Nanobody mutations at the surface of a Leptotrichia DeoR-type domain

An arginine projects from a helix of the target, flanked by a glutamate one turn away on either side. The target is an HTH deoR-type domain-containing protein from Leptotrichia, and the binder is a nanobody (VHH). All structures and binding effects described here come from computation rather than measurement.

Target sequence: MKNLNYDFIKNLNNRESTIKAEIKKRKILEVQIQKIMEFFETNDELTRSELEKLLNIKESRARDLLRYLVKNDMLQKIGATRNIRYIKTVGKNQSQKPSEK

Starting nanobody: QVQLVESGGGLVRTGGSLRLSCAASGSLSILNNMKWYRQAPGLQREWIATIVGEDLTVYASSVEGRFTGSRENEETVYLYLNNLEPEDTAVYYCEVRDERTGRSYWGQGTQVTVSS

Modelled complex:
């Protein structure tokens, strides 16, 4: 049986506020990822500069979002330092090596 | 502690379809992404899809157009496998990461076998 008192009610409200913030963050991320996937319908590769323009975001936000997408396997980073770009992740269940570039 | 259970695997012929399920139990964050991976014998585990929220699933290029992910609720997702080919033979796993701790949880896997 739960005991409803001031501290319990206060903690419940804090949890609800935290959940609402996480839902909003998730929704923003969903929209951003959807726009990125739409970009890939007509493009094979994405650069950080193109992402900045696509989402109207600053360099640091674009860098963090790309890092998140690579960490979560949705994109793969290819190219060297001056030619870094991103592609949609391809399954590698077959024993084939990616092209060098 | 979180447990994930995959189900729905089996033996099908080329061109066939299956529906896989992943059910989470425990007190894991209900807002985590749920991901699908597969691993064929002798190969590295490969990411297939991430179910981001209610309306978005992101796919690896190798399965896009043939596989469809969906979320039933915060604890259960599906992966519909269509037009299956022998190369899709693998153990399929679901994974969820607790974004607060960074810890990942994996299921035991469900075998999918596609015969010619």
């Amino acid at each position: 049986m739960k005991n409803l008192n001031y501290d319990f009610i206060k903690n419940l409200n804090n949890r609800e506020s935290t959940i609402k913030a996480e839902i909003k963050k998730r929704k923003i991320l969903e929209v951003q990822i959807q726009k990125i996937m739409e970009f890939f319908e007509t493009n094979d590769e994405l650069t950080r500069s193109e992402l900045e323009k696509l989402l109207n975001i600053k360099e640091s936000r674009a860098r963090d979002l790309l890092r998140y997408l690579v960490k979560n396997d949705m994109l793969q980073k290819i190219g060297a330092t001056r030619n870094i770009r991103y592609i949609k992740t391809v399954g590698k269940n077959q024993s084939q090596k990616p092209s060098e570039k | 502690q979180v447990q994930l259970v995959e189900s729905g695997g089996g033996l099908v012929r080329t061109g066939g379809s299956l529906r896989l399920s992943c059910a989470a139990s425990g007190s894991l964050s209900i807002l985590n992404n749920m991901k699908w991976y597969r691993q064929a014998p002798g190969l590295q585990r490969e990411w297939i899809a991430t179910i981001v929220g209610e309306d978005l699933t992101v796919y690896a290029s190798s399965v896009e157009g043939r596989f469809t992910g969906s979320r039933e609720n915060e604890e259960t997702v599906y992966l519909y496998l269509n037009n299956l080919e022998p190369e899709d033979t693998a153990v399929y796993y679901c994974e969820v990461r607790d974004e607060r701790t960074g810890r990942s949880y994996w299921g035991q896997g469900t075998q999918v076998t596609v015969s010619s």

Numbering is sequential along each chain and follows no antibody scheme. Every mutation is in the binder, and each variant is compared with the parent sequence, the best design up to that point.

Q: Is Asn33→Val/Asp55→Arg something I'd regret ordering?

A: No, predicted binding improves, and both mutations are carried forward. In CDR1, Asn33 hydrogen-bonds to target Arg26 and Tyr68, whereas valine only grazes them and Asn72. In CDR2, Asp55 sits near the like charge of target Glu30, which arginine touches lightly. Relief of that repulsion may help, but this variant cannot separate the two mutations.

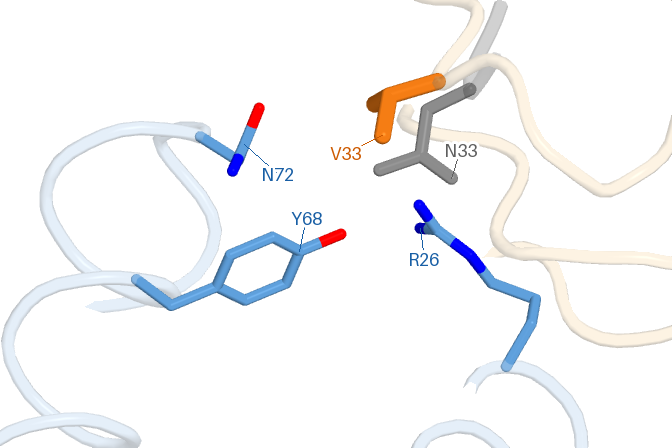
Asn33→Val, with the old side chain in gray, the new one in orange, and target Arg26, Tyr68 and Asn72 in blue. Dashes in these pictures mark polar contacts in a single prediction; the text follows the consensus of the predictions, so the two can differ.

Q: Is the nanobody a worse binder after Lys35→Tyr than the parent sequence is?

A: Yes, it is predicted to bind far worse. Lys35 in CDR1 rests against target Asn72 and forms a salt bridge with Asp73. With tyrosine, the binder cannot be placed reliably, plausibly because a bulky neutral ring cannot replace that charge pair.

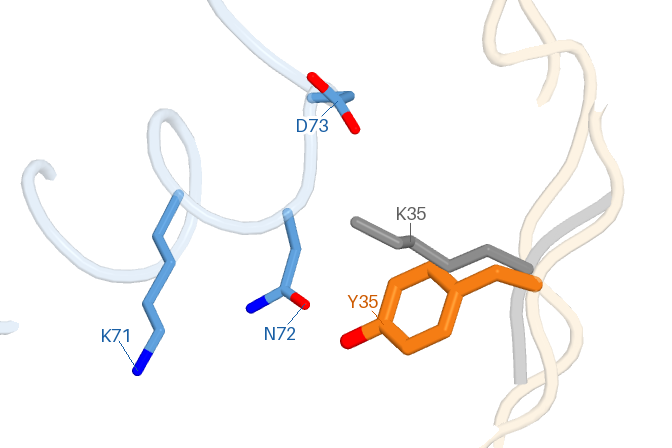
Lys35→Tyr laid onto the parent's pose, with target Lys71, Asn72 and Asp73.

Q: Is binding gained or reduced with Thr50→Val?

A: Reduced, in the prediction. Thr50 in CDR2 lies against target Met74 and hydrogen-bonds to the backbone of Asn72. Valine, similar in shape but lacking the hydroxyl, keeps only the packing. The missing bond seems to outweigh new CDR3 contacts with target Lys71 and Tyr68.

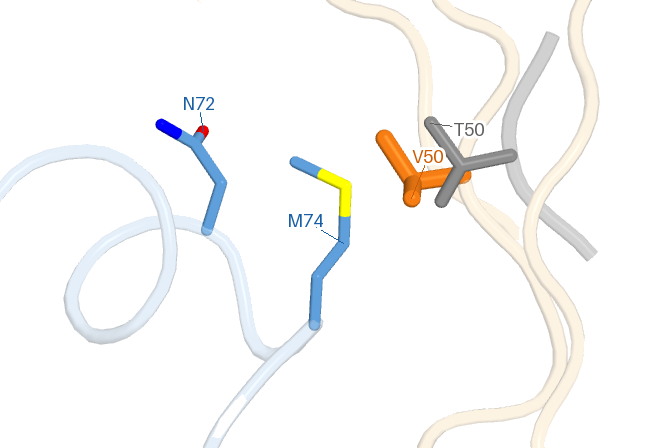
Thr50→Val beside target Asn72 and Met74.

Q: Would I regret ordering Gly53→His?

A: Probably; computed binding gets worse. Gly53 in CDR2 just brushes target Arg26 and Glu30. Histidine leans on Arg26, but binder Leu31 loses target Ile23 and binder Val52 loses target Ile33, suggesting that the ring displaces nearby hydrophobic packing.

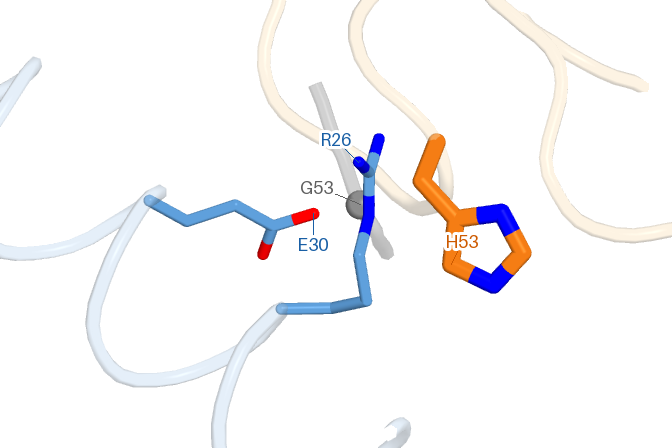
Gly53→His beside target Arg26 and Glu30.

Q: Does Gly102→Asp leave a worse binder than the parent sequence?

A: No, it is predicted to bind better, and Asp102 is kept. This CDR3 position goes from having no stable partner to a salt bridge with target Lys71, a likely source of the gain. Elsewhere, binder Glu74 replaces Glu99 in pairing with target Arg26, and binder Ser61 loses its backbone bond to target Thr89.

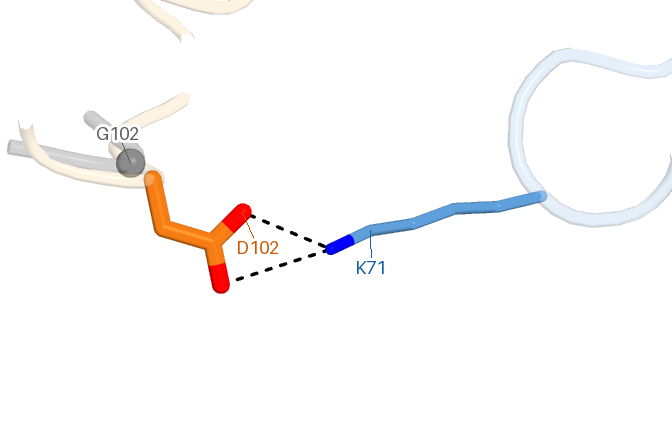
Gly102→Asp beside target Lys71.

Q: Is binding gained or reduced with Gly53→Asp/Asp102→His?

A: Greatly reduced, as modelled. No dependable pose emerges, so the new contacts are unknown. The pair puts an acid near target Glu30 and removes the acid facing target Lys71, and either could contribute.

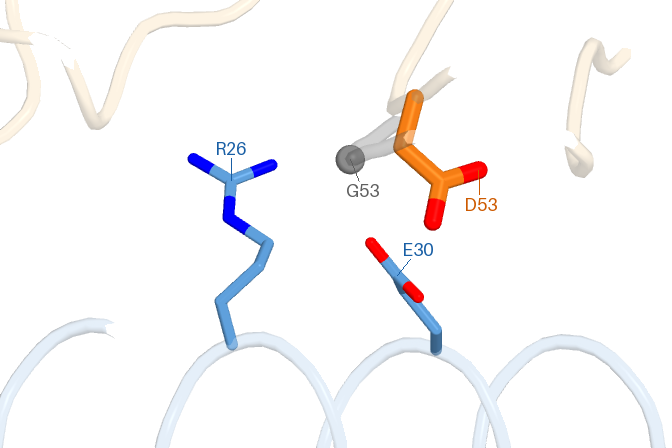
Gly53→Asp beside target Arg26 and Glu30.

Q: Is Ile30→Val an order I'd regret?

A: Not really; expected binding is about the same, and the parent sequence stays. The shorter CDR1 side chain gives up packing against target Ile23 and Arg26 while keeping the backbone hydrogen bond to Arg26. Isoleucine's extra carbon apparently adds little.

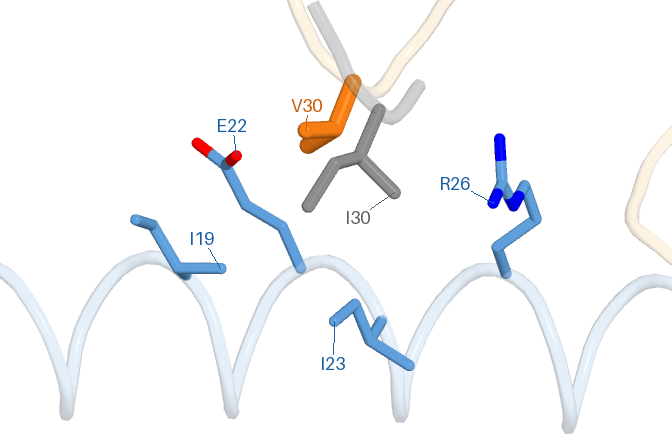
Ile30→Val among target Ile19, Glu22, Ile23 and Arg26.

Q: Does the Arg55→Asn variant bind worse than the parent sequence?

A: No, it is predicted to bind about equally, and Arg55 stays. In the current parent sequence, arginine forms a salt bridge with target Glu30, which asparagine hardly reaches. A positive charge therefore seems optional here.

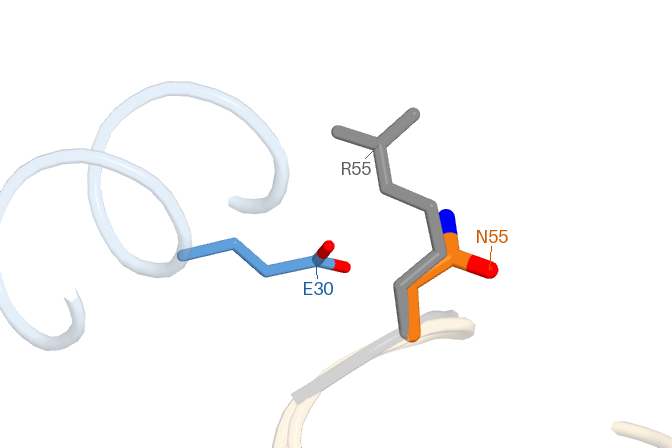
Arg55→Asn beside target Glu30.

Q: Is binding gained or reduced with Val33→Asp?

A: Reduced, by computation. Valine now sits against target Tyr68, while aspartate hydrogen-bonds to it and forms a salt bridge with Arg26. However, binder Ile30 loses its backbone bond to that arginine, and binder Leu31 leaves target Glu22. The new polar contacts may not repay the disturbance to CDR1 and the cost of stripping water from an acid.

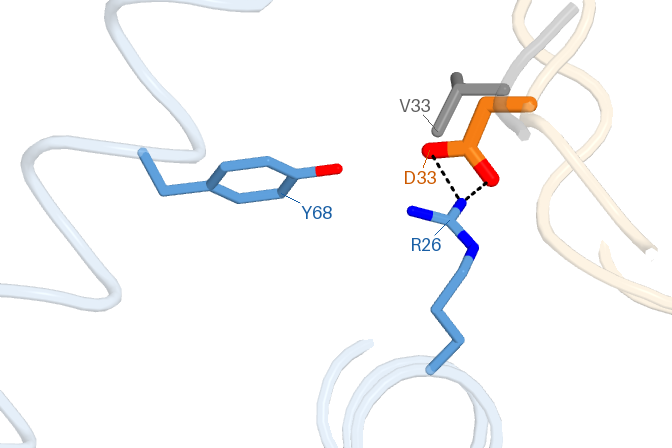
Val33→Asp with target Arg26 and Tyr68, the old binder laid onto the new pose.

Q: Would I be sorry to have ordered Thr50→Asp?

A: Probably; predicted binding falls sharply. Threonine's contacts with target Asn72 and Met74 give way to a salt bridge with Lys92. The pose shifts, and binder Ile30 and Leu31 lose contacts along the target helix. Together with the valine result, this suggests that position 50 suits a neutral hydrogen-bond donor.

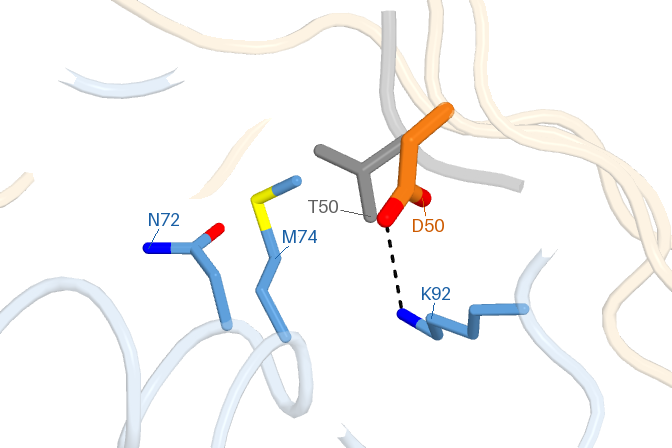
Thr50→Asp with target Asn72, Met74 and Lys92.

Q: Is the binder worse than the parent sequence after Gly53→Arg/Leu56→Met?

A: Yes, far worse in the model. Arg53 lies against target Arg26 and pairs with Glu30. Met56 retains leucine's contacts with target Ile33 and Gln34 but not Glu30, and binder Ile30 and Glu54 lose backbone hydrogen bonds to the helix. Crowding is plausible, though neither mutation can be blamed alone.

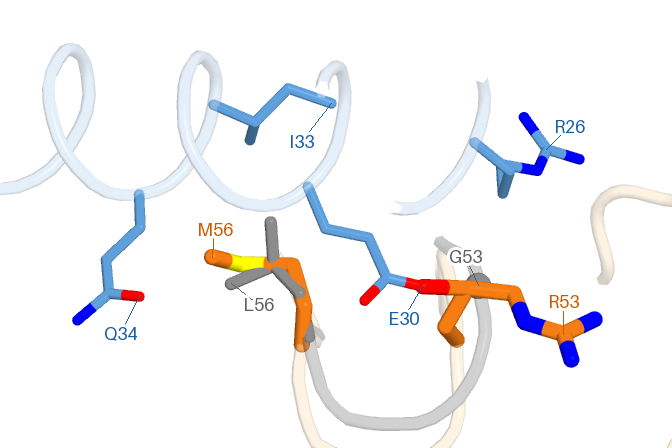
Gly53→Arg/Leu56→Met with target Arg26, Glu30, Ile33 and Gln34.

Q: Is binding gained or reduced with Leu56→Phe?

A: Much reduced, the prediction says. Leucine in CDR2 fits against target Glu30, Ile33 and Gln34, and phenylalanine, like methionine, loses Glu30. Binder Arg97 also loses its hydrogen bond to target Asn72. Leucine's branched shape seems to matter beyond its hydrophobicity.

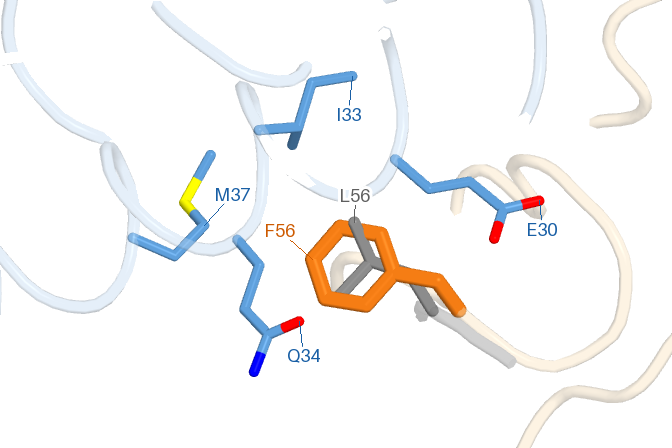
Leu56→Phe with target Glu30, Ile33, Gln34 and Met37.

Q: Would I regret ordering Gly53→Asp on its own?

A: Probably; modelled binding gets far worse. Aspartate presses against the like-charged target Glu30, and binder Ile30 and Glu54 lose their backbone bonds to the helix. Repulsion may add to a more general lack of room, since histidine also fares poorly here.

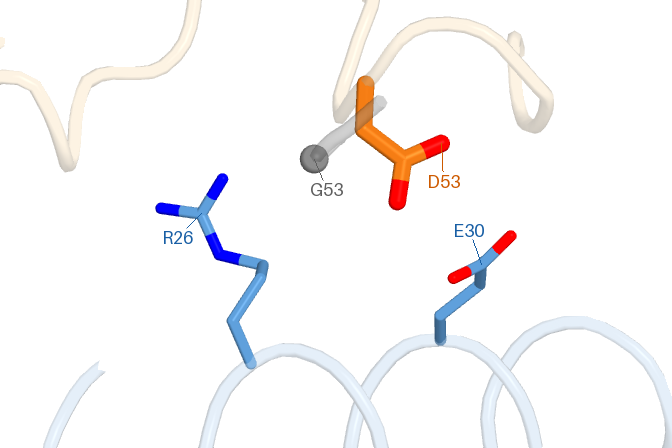
Gly53→Asp with target Arg26 and Glu30.

Q: Does Val52→Arg make a worse binder than the parent sequence?

A: Yes, it is expected to bind far worse. Val52 in CDR2 nestles among target Leu29, Ile33 and Met74. The variant has no trustworthy pose, but a long, charged side chain probably suits this hydrophobic patch badly.

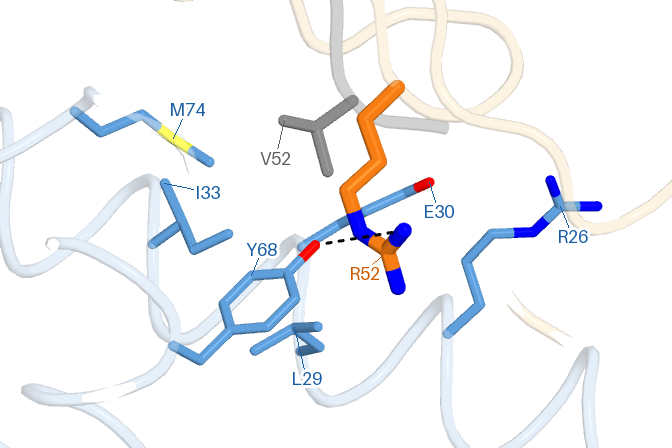
Val52→Arg among target Arg26, Leu29, Glu30, Ile33, Tyr68 and Met74.

Q: Is binding gained or reduced with Lys35→Tyr, now that the binder carries Asp102?

A: Greatly reduced, again as predicted. Lysine still contacts target Asn72 and Asp73 in the parent sequence, and the tyrosine variant's placement is again uncertain. The added CDR3 salt bridge does not appear to compensate.

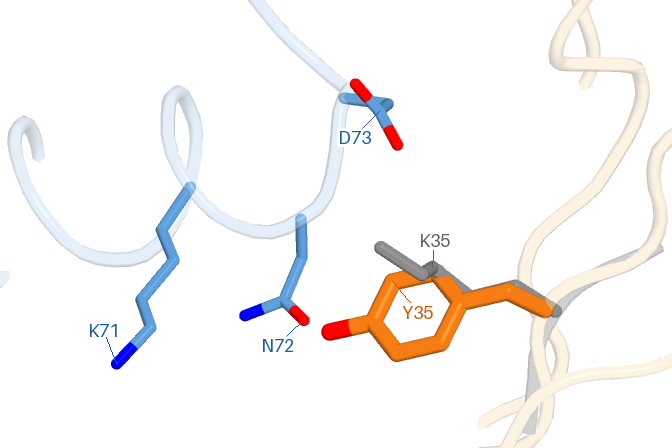
Lys35→Tyr superimposed on the parent's pose, with target Lys71, Asn72 and Asp73.

Q: Is Asp102→Asn something I'd regret ordering?

A: Not really; computed binding is essentially unchanged, and Asp102 stays. The salt bridge with target Lys71 becomes a hydrogen bond, suggesting that a polar partner suffices even without a charge.

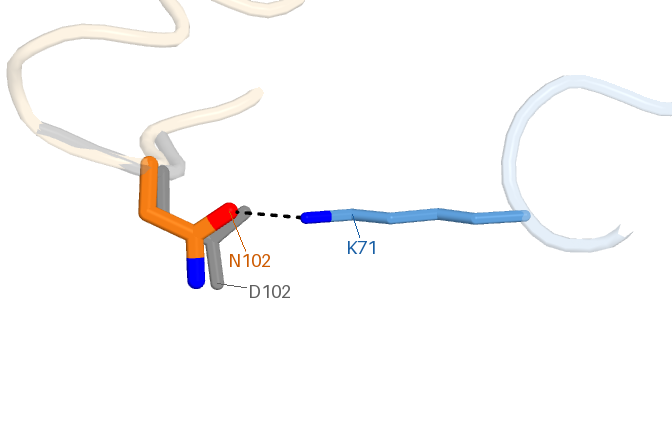
Asp102→Asn beside target Lys71.

Q: Is the nanobody a worse binder after Met34→Tyr than the parent sequence is?

A: No, it is predicted to bind better, and Tyr34 is kept. Neither residue at this CDR1 position touches the target consistently. Binder Leu56 gains a backbone hydrogen bond to target Glu30, while binder Val52 loses target Met74. These contacts do not clearly explain the gain, which may be indirect.

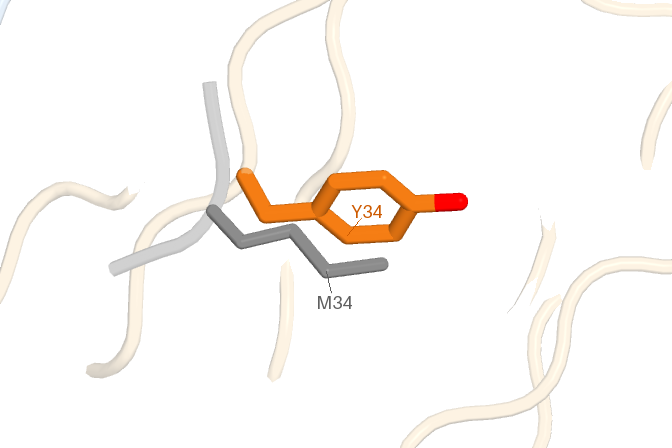
Met34→Tyr, with no target residue near enough to draw.

The best design overall carries Asn33→Val/Met34→Tyr/Asp55→Arg/Gly102→Asp. It is predicted to bind far better than the starting nanobody, and its interface is modelled with confidence.

Final sequence: QVQLVESGGGLVRTGGSLRLSCAASGSLSILNVYKWYRQAPGLQREWIATIVGERLTVYASSVEGRFTGSRENEETVYLYLNNLEPEDTAVYYCEVRDERTDRSYWGQGTQVTVSS

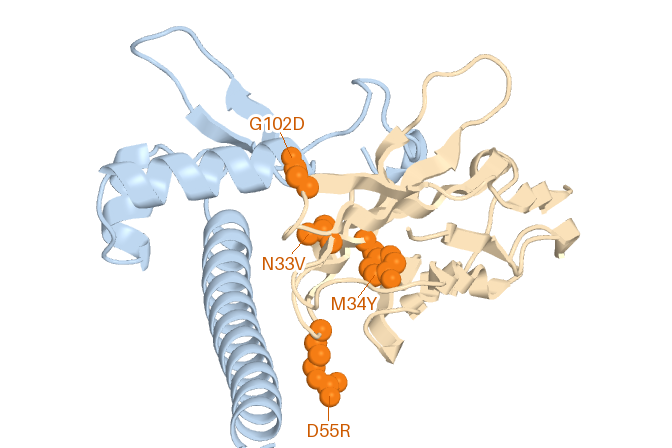
The final complex, with the target pale blue, the binder pale orange and the side chains that differ from the start as orange spheres.

Along the target helix bearing Arg26 and Glu30, the predictions favor a close fit, with backbone hydrogen bonds from binder Ile30 and residues 54 to 56. In the binder, that means glycine at 53, leucine at 56 and a compact hydrophobic residue at 52. Valine is preferred to aspartate at 33, and tyrosine to methionine at 34. Position 30 accepts isoleucine or valine, and 55 accepts arginine or asparagine.

Against target Lys71 through Met74, the predictions favor specific polar partners in the binder: lysine at 35, threonine at 50, and aspartate or asparagine at 102. Binder framework residues Tyr37 and Trp47 also contact this stretch, though no variant tests them. The changes to avoid in the binder are acids at 33, 50 and 53, aromatic rings at 35, 53 and 56, and arginine at 52. A new salt bridge offers no predicted benefit in these variants when the backbone bond to target Arg26 is lost along with it.